# Design review: a minibinder for a Phytohabitans DUF3558 domain-containing protein

The target is a DUF3558 domain-containing protein from Phytohabitans.

Target sequence: MCQLLDYVLIERIVGVKFDVAAAQKVDKTYTCAVQSMGAPRPDILLSVTVTTADAEVFQEELIPEGGAAVKGLGKAAYRQIRGAGGSAGPGVEVGWLTADARLIVLRYTFAAGQPRSAADALAPKLVELAKEINQTSV

Starting binder: MKKISKSGALITATVEKNPDDPGAWDVYIRVDFPDGEWLEIYIKGLKDKNKAREVISRAFAKFPDSIKPENFFTVLELVKEEVKKVN

Backbone model:
């Protein structure tokens, strides 16, 4: 069961208050989503997947296009600024490989109409949140 | 509350007292699929126990008969809408 109810941590680091959560398990992936009651965006998605990938496979195959390396987060990590699309604004994704064979992806998606500069400004805060999540998910 | 969908999914829900706010109530809705997949919805901080129960009743009446894991965000939005209607 994914319990993403540490809304205090999220609000402290990224400055947004969430009050609705949902979780799912599909195959080897656990996904948690948080939103506010009033709108589907902004939202945060966190996924955790059991994987056999090592750091080399992660770096060669699992970093998405445009991803930049992040140091000090798991065995290997990236961050990516995501463009707006559909009914969503831009976003930030942080993905990393843990010491215990988990692939974790953390994504924040802005509401439509928000500028890319908002995602640029959020990126270091989302990396900070990822580091906090990694410390508590041993 | 408990229901089995036509596709064999087990839908359960509970209302629980919020541990951090003595006047508040939380709704937990879970769907267990036959192949071991699942989804859950968490609504925290409803101010009226009977409204929390009404959310469950309203959501159960509106879940798709053939609910599937890919309905994750659809189910979330459905529950959010029922919360708005009781508030």
């Amino acid at each position: 069961m994914c319990q993403l109810l540490d809304y205090v941590l999220i609000e402290r680091i990224v400055g947004v208050k969430f009050d609705v959560a949902a979780a799912q398990k599909v195959d080897k992936t656990y996904t948690c989503a948080v939103q506010s009651m009033g709108a589907p965006r902004p939202d945060i998605l966190l996924s955790v997947t059991v994987t056999t990938a090592d750091a080399e496979v992660f770096q060669e195959e699992l970093i998405p296009e445009g991803g930049a390396a992040v140091k000090g987060l798991g065995k290997a990590a990236y961050r990516q600024i995501r463009g707006a699309g559909g009914s969503a604004g831009p976003g930030v994704e942080v993905g990393w490989l843990t010491a215990d064979a988990r692939l974790i992806v953390l994504r924040y998606t802005f509401a439509a109409g928000q500028p890319r500069s908002a995602a640029d400004a959020l990126a270091p805060k989302l990396v900070e949140l990822a580091k906090e999540i990694n410390q508590t998910s041993v | 509350m408990k229901k089995i969908s036509k596709s064999g999914a087990l839908i359960t829900a509970t209302v629980e007292k919020n541990p951090d706010d003595p006047g508040a109530w939380d709704v937990y809705i879970r769907v267990d699929f036959p192949d071991g997949e699942w989804l859950e919805i968490y609504i925290k901080g409803l101010k009226d126990k009977n409204k929390a129960r009404e959310v469950i009743s309203r959501a159960f009446a509106k879940f798709p008969d053939s609910i599937k894991p890919e309905n994750f965000f659809t189910v979330l939005e459905l529950v959010k809408e029922e919360v708005k209607k009781v508030n």

All structures and outcomes here are computed, not measured: each change's effect is inferred from how a prediction model rates the interface.

## Asp37, Arg39, Arg44 and Leu80

The binder takes aspartate in place of Glu37, arginine in place of Leu39 and Lys44, and leucine in place of Lys80. The modelled interaction gets much weaker. Lys80, on binder helix 2, hydrogen-bonds to target Gln35 and the backbone of Ser36 and Ala39; leucine's nonpolar side chain keeps only a contact with target Val20. That loss may outweigh gains on binder strand 4, including a salt bridge from Asp37 to target Lys25.

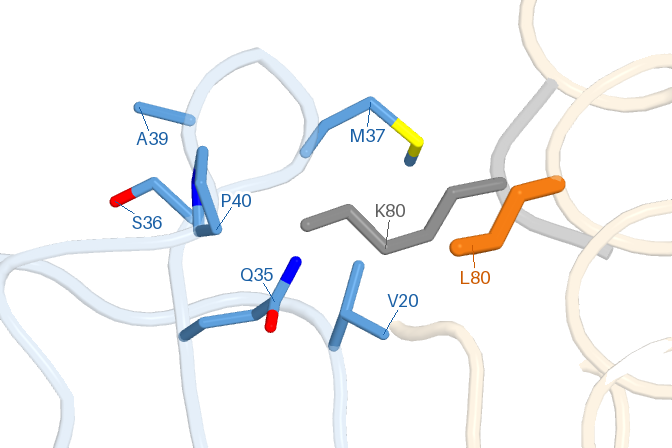
Leucine in place of Lys80 near target Val20, Gln35, Ser36 and Ala39, with the old side chain gray, the new orange and target residues blue. Each close-up shows one of several predicted models, with close polar atoms joined by dashes; only those that persist from model to model count as bonds in the text.

## Asn35, Phe37, Ser77 and Ser84

With asparagine in place of Asp35, phenylalanine in place of Glu37, and serine in place of Glu77 and Lys84, the design ranks better and becomes the incumbent. Phe37 gives up a hydrogen bond to target Asp27's backbone and rests against Val26 and Asp27. A neutral ring plausibly suits this greasy and acidic patch better than glutamate, though no change is isolated. The other three new residues make no steady contact.

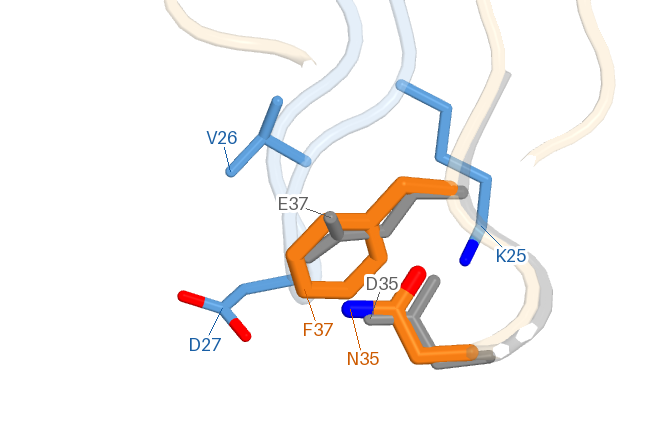
Phenylalanine in place of Glu37 and asparagine in place of Asp35, with target Lys25, Val26 and Asp27.

## Asn36, Arg40, Gln42 and Tyr72

Next come asparagine in place of Gly36, arginine in place of Glu40, glutamine in place of Tyr42 and tyrosine in place of Phe72. The result is far inferior by the score. Gln42 hydrogen-bonds to target Tyr7 but lacks the ring's packing on Ala21 through Ala23, while Tyr72 loses target Ala23 and Ala33. Added polarity may suit this alanine-rich surface poorly here.

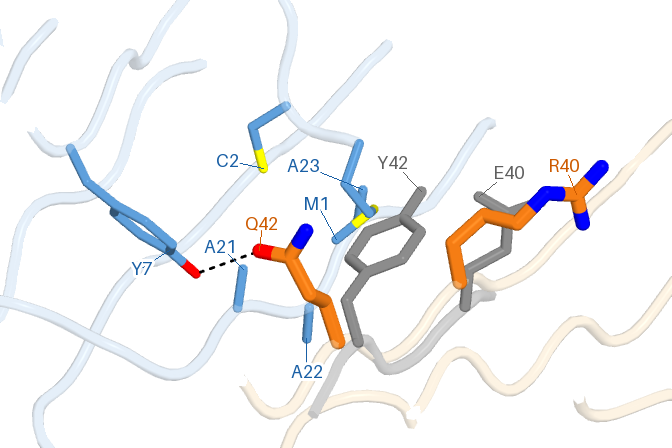
Glutamine in place of Tyr42 and arginine in place of Glu40, with target Met1, Tyr7 and Ala21 through Ala23.

## Met37, Phe39, Met40 and Tyr80

Methionine in place of Phe37 and Glu40, phenylalanine in place of Leu39 and tyrosine in place of Lys80 make binding much less likely, by the model. No reliable placement emerges. Losing lysine's hydrogen bonds to the target loop is one possible cause.

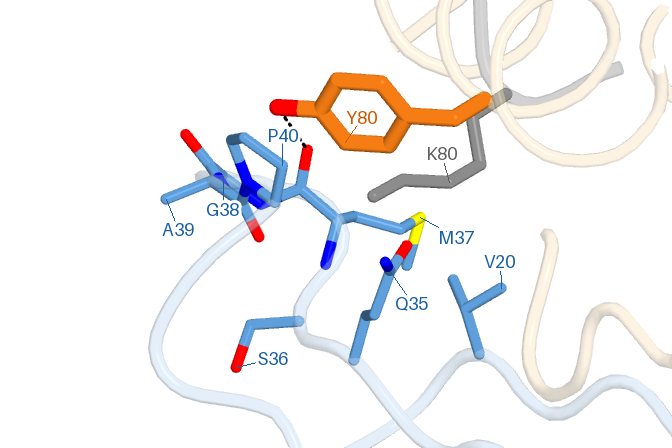
Tyrosine in place of Lys80, with target Val20 and Gln35 through Pro40.

## Lys37, Lys38, Trp40 and Trp41

This design has lysine in place of Phe37 and Trp38, and tryptophan in place of Glu40 and Ile41. It ranks far worse, and the model cannot settle on a complex. The incumbent's Trp38 spreads across target Ala23, Gln24, Lys25 and Tyr30, a surface that a slender, charged lysine probably cannot cover.

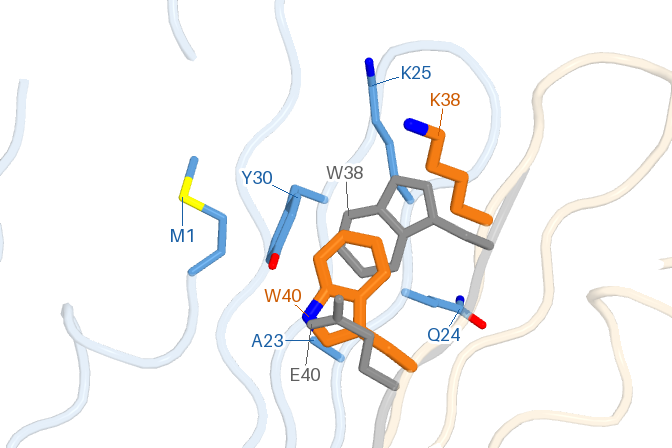
Tryptophan in place of Glu40 and lysine in place of Trp38, with target Met1, Ala23, Lys25 and Tyr30.

## Gly42, Gln71, Ser72 and Leu73

With glycine in place of Tyr42, glutamine in place of Asn71, serine in place of Phe72 and leucine in place of Phe73, the modelled interaction gets stronger. This becomes the incumbent, retaining the earlier changes.

Ser72 hydrogen-bonds to target Gln24 through both side chain and backbone, where phenylalanine only packed. Gly42 keeps its backbone bond to target Ala21, and binder Lys44 gains one to Asp19, extending the pairing between the two proteins' strands. Gln71 and Leu73 only graze the target. Shedding three rings may let the binder seat better, but the credit belongs to the set.

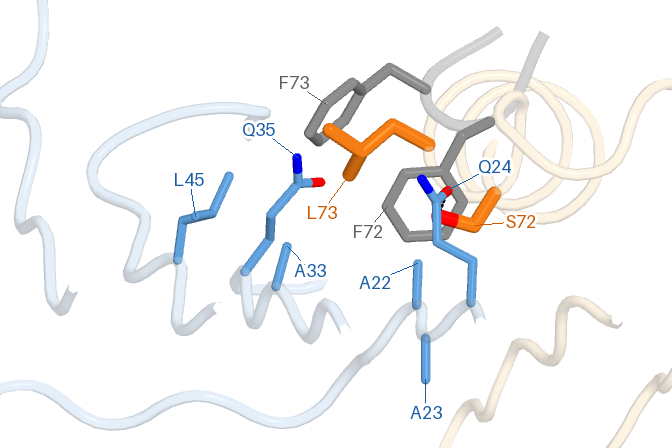
Serine in place of Phe72 and leucine in place of Phe73, with target Ala22, Gln24, Ala33 and Leu45.

## Tyr38, Val69, Asp70 and Gly80

Tyrosine in place of Trp38, valine in place of Pro69, aspartate in place of Glu70 and glycine in place of Lys80 rank far worse. The binder's position becomes uncertain. Loop positions 69 and 70 had little target contact, so suspicion falls on the smaller ring at 38 and the missing side chain at 80.

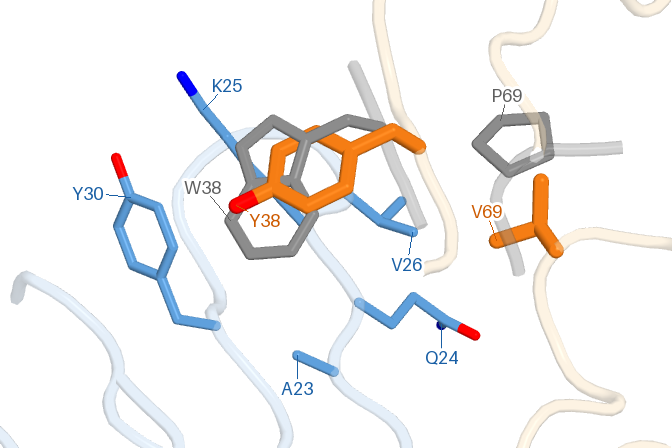
Tyrosine in place of Trp38 and valine in place of Pro69, with target Ala23 through Val26 and Tyr30.

## Asp37, Leu42, Pro72 and Ser74

Here the changes are aspartate in place of Phe37, leucine in place of Gly42, proline in place of Ser72 and serine in place of Thr74. By the model, the design is much less likely to bind. Asp37 again forms a salt bridge with target Lys25, but sits beside acidic Asp27. Proline has neither a hydroxyl nor a backbone NH, and both hydrogen bonds from position 72 to target Gln24 disappear.

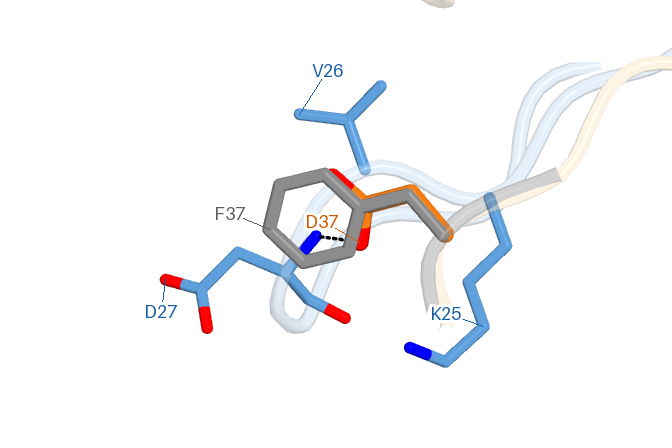
Aspartate in place of Phe37, with target Lys25, Val26 and Asp27.

## Trp37, Tyr39, Ala40 and Phe44

The design with tryptophan in place of Phe37, tyrosine in place of Leu39, alanine in place of Glu40 and phenylalanine in place of Lys44 is far inferior by the score. Local contacts do not explain this: Trp37 adds a hydrogen bond to target Asp27, and Phe44 extends beyond target Tyr7 to pack against Asp19 through Ala21. Binder Ser72, however, loses its packing and backbone bond, hinting at a disturbed helix fit.

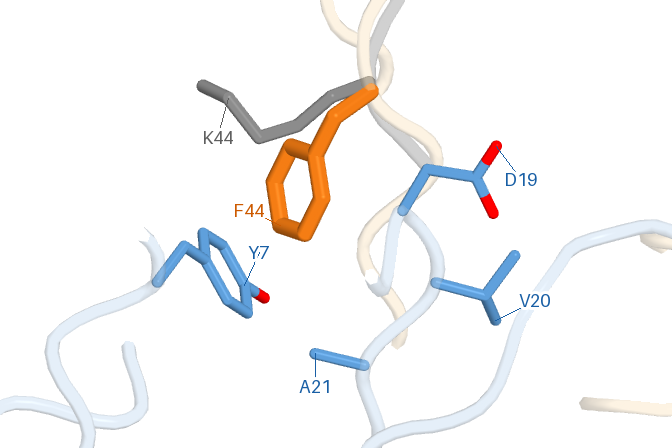
Phenylalanine in place of Lys44, with target Tyr7 and Asp19 through Ala21.

## Asn39, Leu42, Ile44 and His72

Given asparagine in place of Leu39, leucine in place of Gly42, isoleucine in place of Lys44 and histidine in place of Ser72, the modelled interaction weakens sharply. Asn39 only brushes target Gln24, and His72 keeps just one of serine's two hydrogen bonds to it. Leu42 reaches target Tyr7, apparently without making up for the looser hold on Gln24.

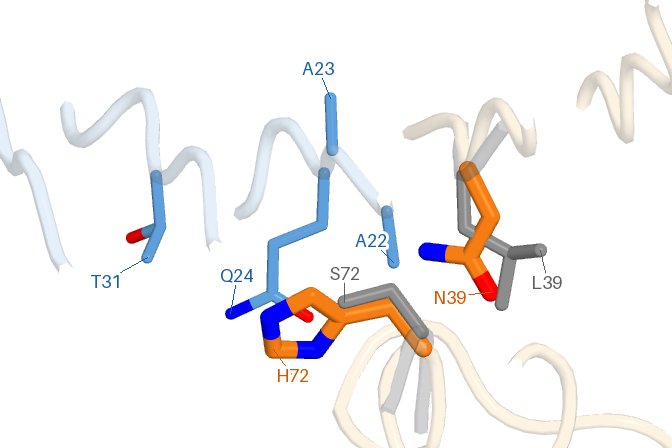
Histidine in place of Ser72 and asparagine in place of Leu39, with target Ala22 through Gln24 and Thr31.

## Ser39, Met42, Val43 and Ile73

Serine in place of Leu39, methionine in place of Gly42, valine in place of Ile43 and isoleucine in place of Leu73 leave the design ranking far worse. No dependable arrangement is predicted. Shortening binder residues 39 and 43 could remove their packing against target Gln24 and Val20.

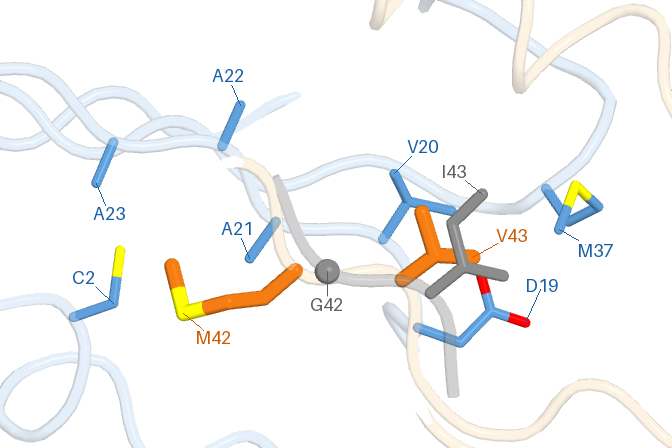
Methionine in place of Gly42 and valine in place of Ile43, with target Asp19 through Ala23 and Met37.

## Lys39, Val41, Phe42 and Phe80

With lysine in place of Leu39, valine in place of Ile41, and phenylalanine in place of Gly42 and Lys80, binding becomes far less likely, by the model. The complex is too uncertain to read contacts from, though a phenyl ring at 80 cannot supply lysine's hydrogen bonds.

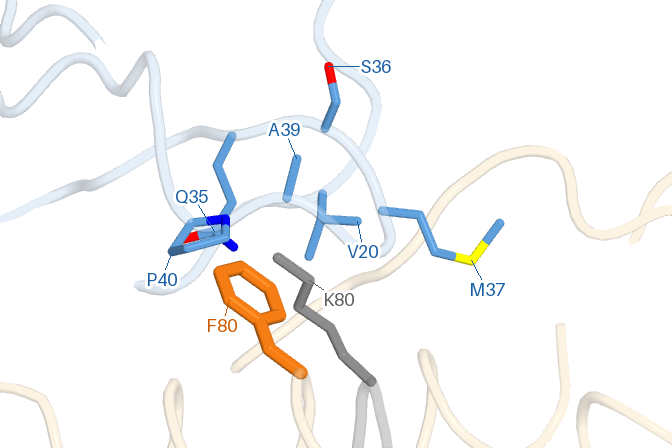
Phenylalanine in place of Lys80, with target Val20, Gln35, Ser36, Met37 and Ala39.

## Val39, Met43, Glu72 and Tyr80

This design carries valine in place of Leu39, methionine in place of Ile43, glutamate in place of Ser72 and tyrosine in place of Lys80. It is markedly inferior by the score, and the binder shifts. Tyr80 leaves the target loop and hydrogen-bonds to the backbone of Ala22, Ala33 and Val34. Glu72 scarcely reaches target Gln24, and binder Val83 loses Met37. The new contacts seem a poor trade for the old anchors.

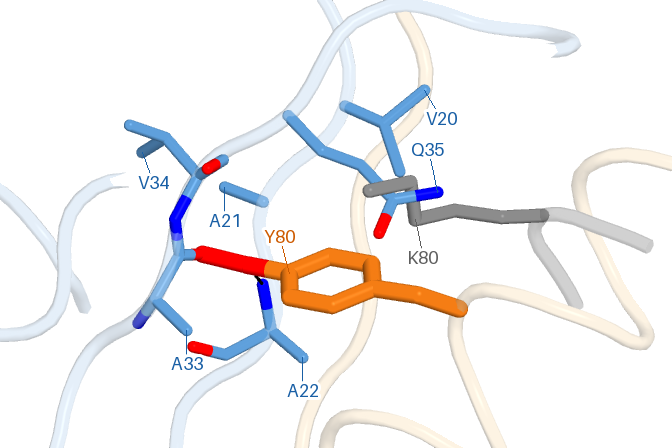
Tyrosine in place of Lys80, the old binder laid onto the new pose, with target Val20 through Ala22 and Ala33 through Gln35.

## Leu40, Tyr43, Gly44 and Arg70

Leucine in place of Glu40, tyrosine in place of Ile43, glycine in place of Lys44 and arginine in place of Glu70 make the modelled interaction much weaker. The model offers no trustworthy docking. Flexible glycine may loosen the pairing with target Asp19, and tyrosine may crowd target Val20.

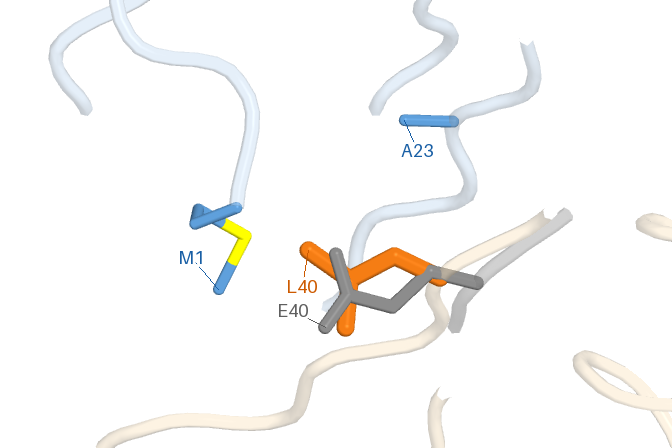
Leucine in place of Glu40, with target Met1 and Ala23.

## Leu37, Lys40, Asp70 and Val73

With leucine in place of Phe37, lysine in place of Glu40, aspartate in place of Glu70 and valine in place of Leu73, the design ranks worse, though less severely than the other losing designs so far. Leu37 keeps target Val26 but loses Asp27. Lys40 preserves the backbone bond to target Ala23 and touches Met1, while positions 70 and 73 remain marginal. The lost ring or the reversed charge could be responsible.

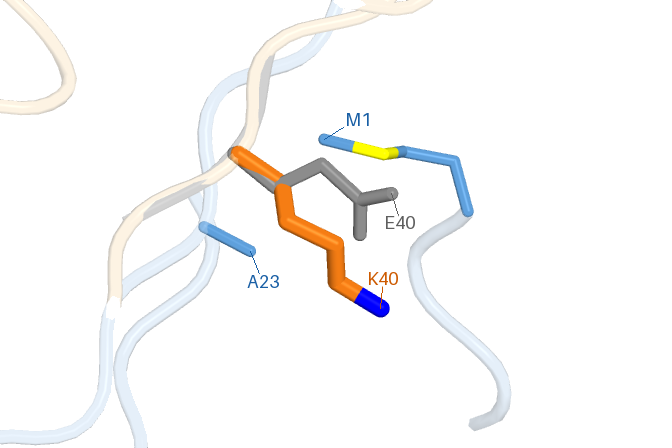
Lysine in place of Glu40, with target Met1 and Ala23.

## Glu37, Lys72, Ile73 and Leu83

The changes are glutamate in place of Phe37, lysine in place of Ser72, isoleucine in place of Leu73 and leucine in place of Val83. The model judges binding much less likely. Lys72 lies against target Gln24 without either hydrogen bond, and Glu37 returns a negative charge beside target Asp27; both may contribute. Leu83 keeps valine's contact with target Met37.

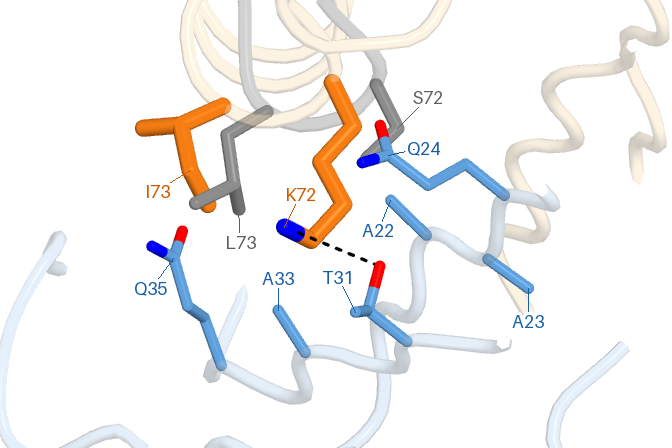
Lysine in place of Ser72 and isoleucine in place of Leu73, with target Ala22, Gln24, Thr31 and Ala33.

## Phe42, Ile69, Phe73 and Thr80

Phenylalanine in place of Gly42 and Leu73, isoleucine in place of Pro69 and threonine in place of Lys80 give a much weaker modelled interaction. Both rings add packing, Phe42 on target Ala21 and Ala22, and Phe73 on Gln24, Thr31, Ala33 and Leu45. Thr80 still hydrogen-bonds to target Gln35 but appears too short for the backbone of Ser36 and Ala39. Binder Leu39 and Lys44 also lose their packing.

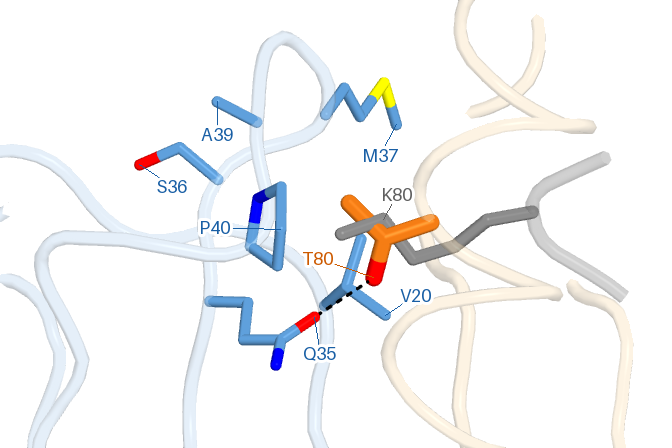
Threonine in place of Lys80, with target Val20, Gln35, Ser36, Met37 and Ala39.

## The best design

The incumbent ranks best overall and has a confidently predicted interface. It differs from the start by Asn35, Phe37, Gly42, Gln71, Ser72, Leu73, Ser77 and Ser84.

Final binder: MKKISKSGALITATVEKNPDDPGAWDVYIRVDFPNGFWLEIGIKGLKDKNKAREVISRAFAKFPDSIKPEQSLTVLSLVKEEVSKVN

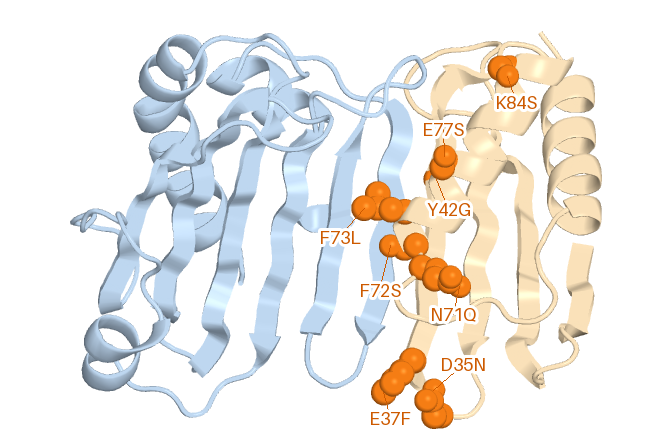
The whole final complex, target pale blue and binder pale orange, with side chains that differ from the start as orange spheres.

## What this target wants

The predictions favor a binder strand paired along the target's, with backbone bonds from binder positions 38, 40, 42 and 44 to target Lys25, Ala23, Ala21 and Asp19. Along it, they favor phenylalanine at 37 against target Val26 and Asp27, tryptophan at 38 reaching Tyr30, and glycine at 42. Aliphatic Leu39, Ile41 and Ile43 cover target Gln24, Ala22 and Val20.

On helix 2, the favored anchors are a small hydrogen-bonding serine at 72 for target Gln24 and a long lysine at 80 for Gln35 and the following loop. Binder Leu76 and Val83 add hydrophobic contact with target Val20 through Ala22 and with Met37, respectively.

The predictions argue against replacing Lys80, Ser72, Trp38 or Leu39, restoring bulk at 42, or putting an acid at 37. Every design changes four residues at once, so these preferences remain inferences. Extra contacts alone are a poor guide, as several designs gain packing or a salt bridge and still rank far worse.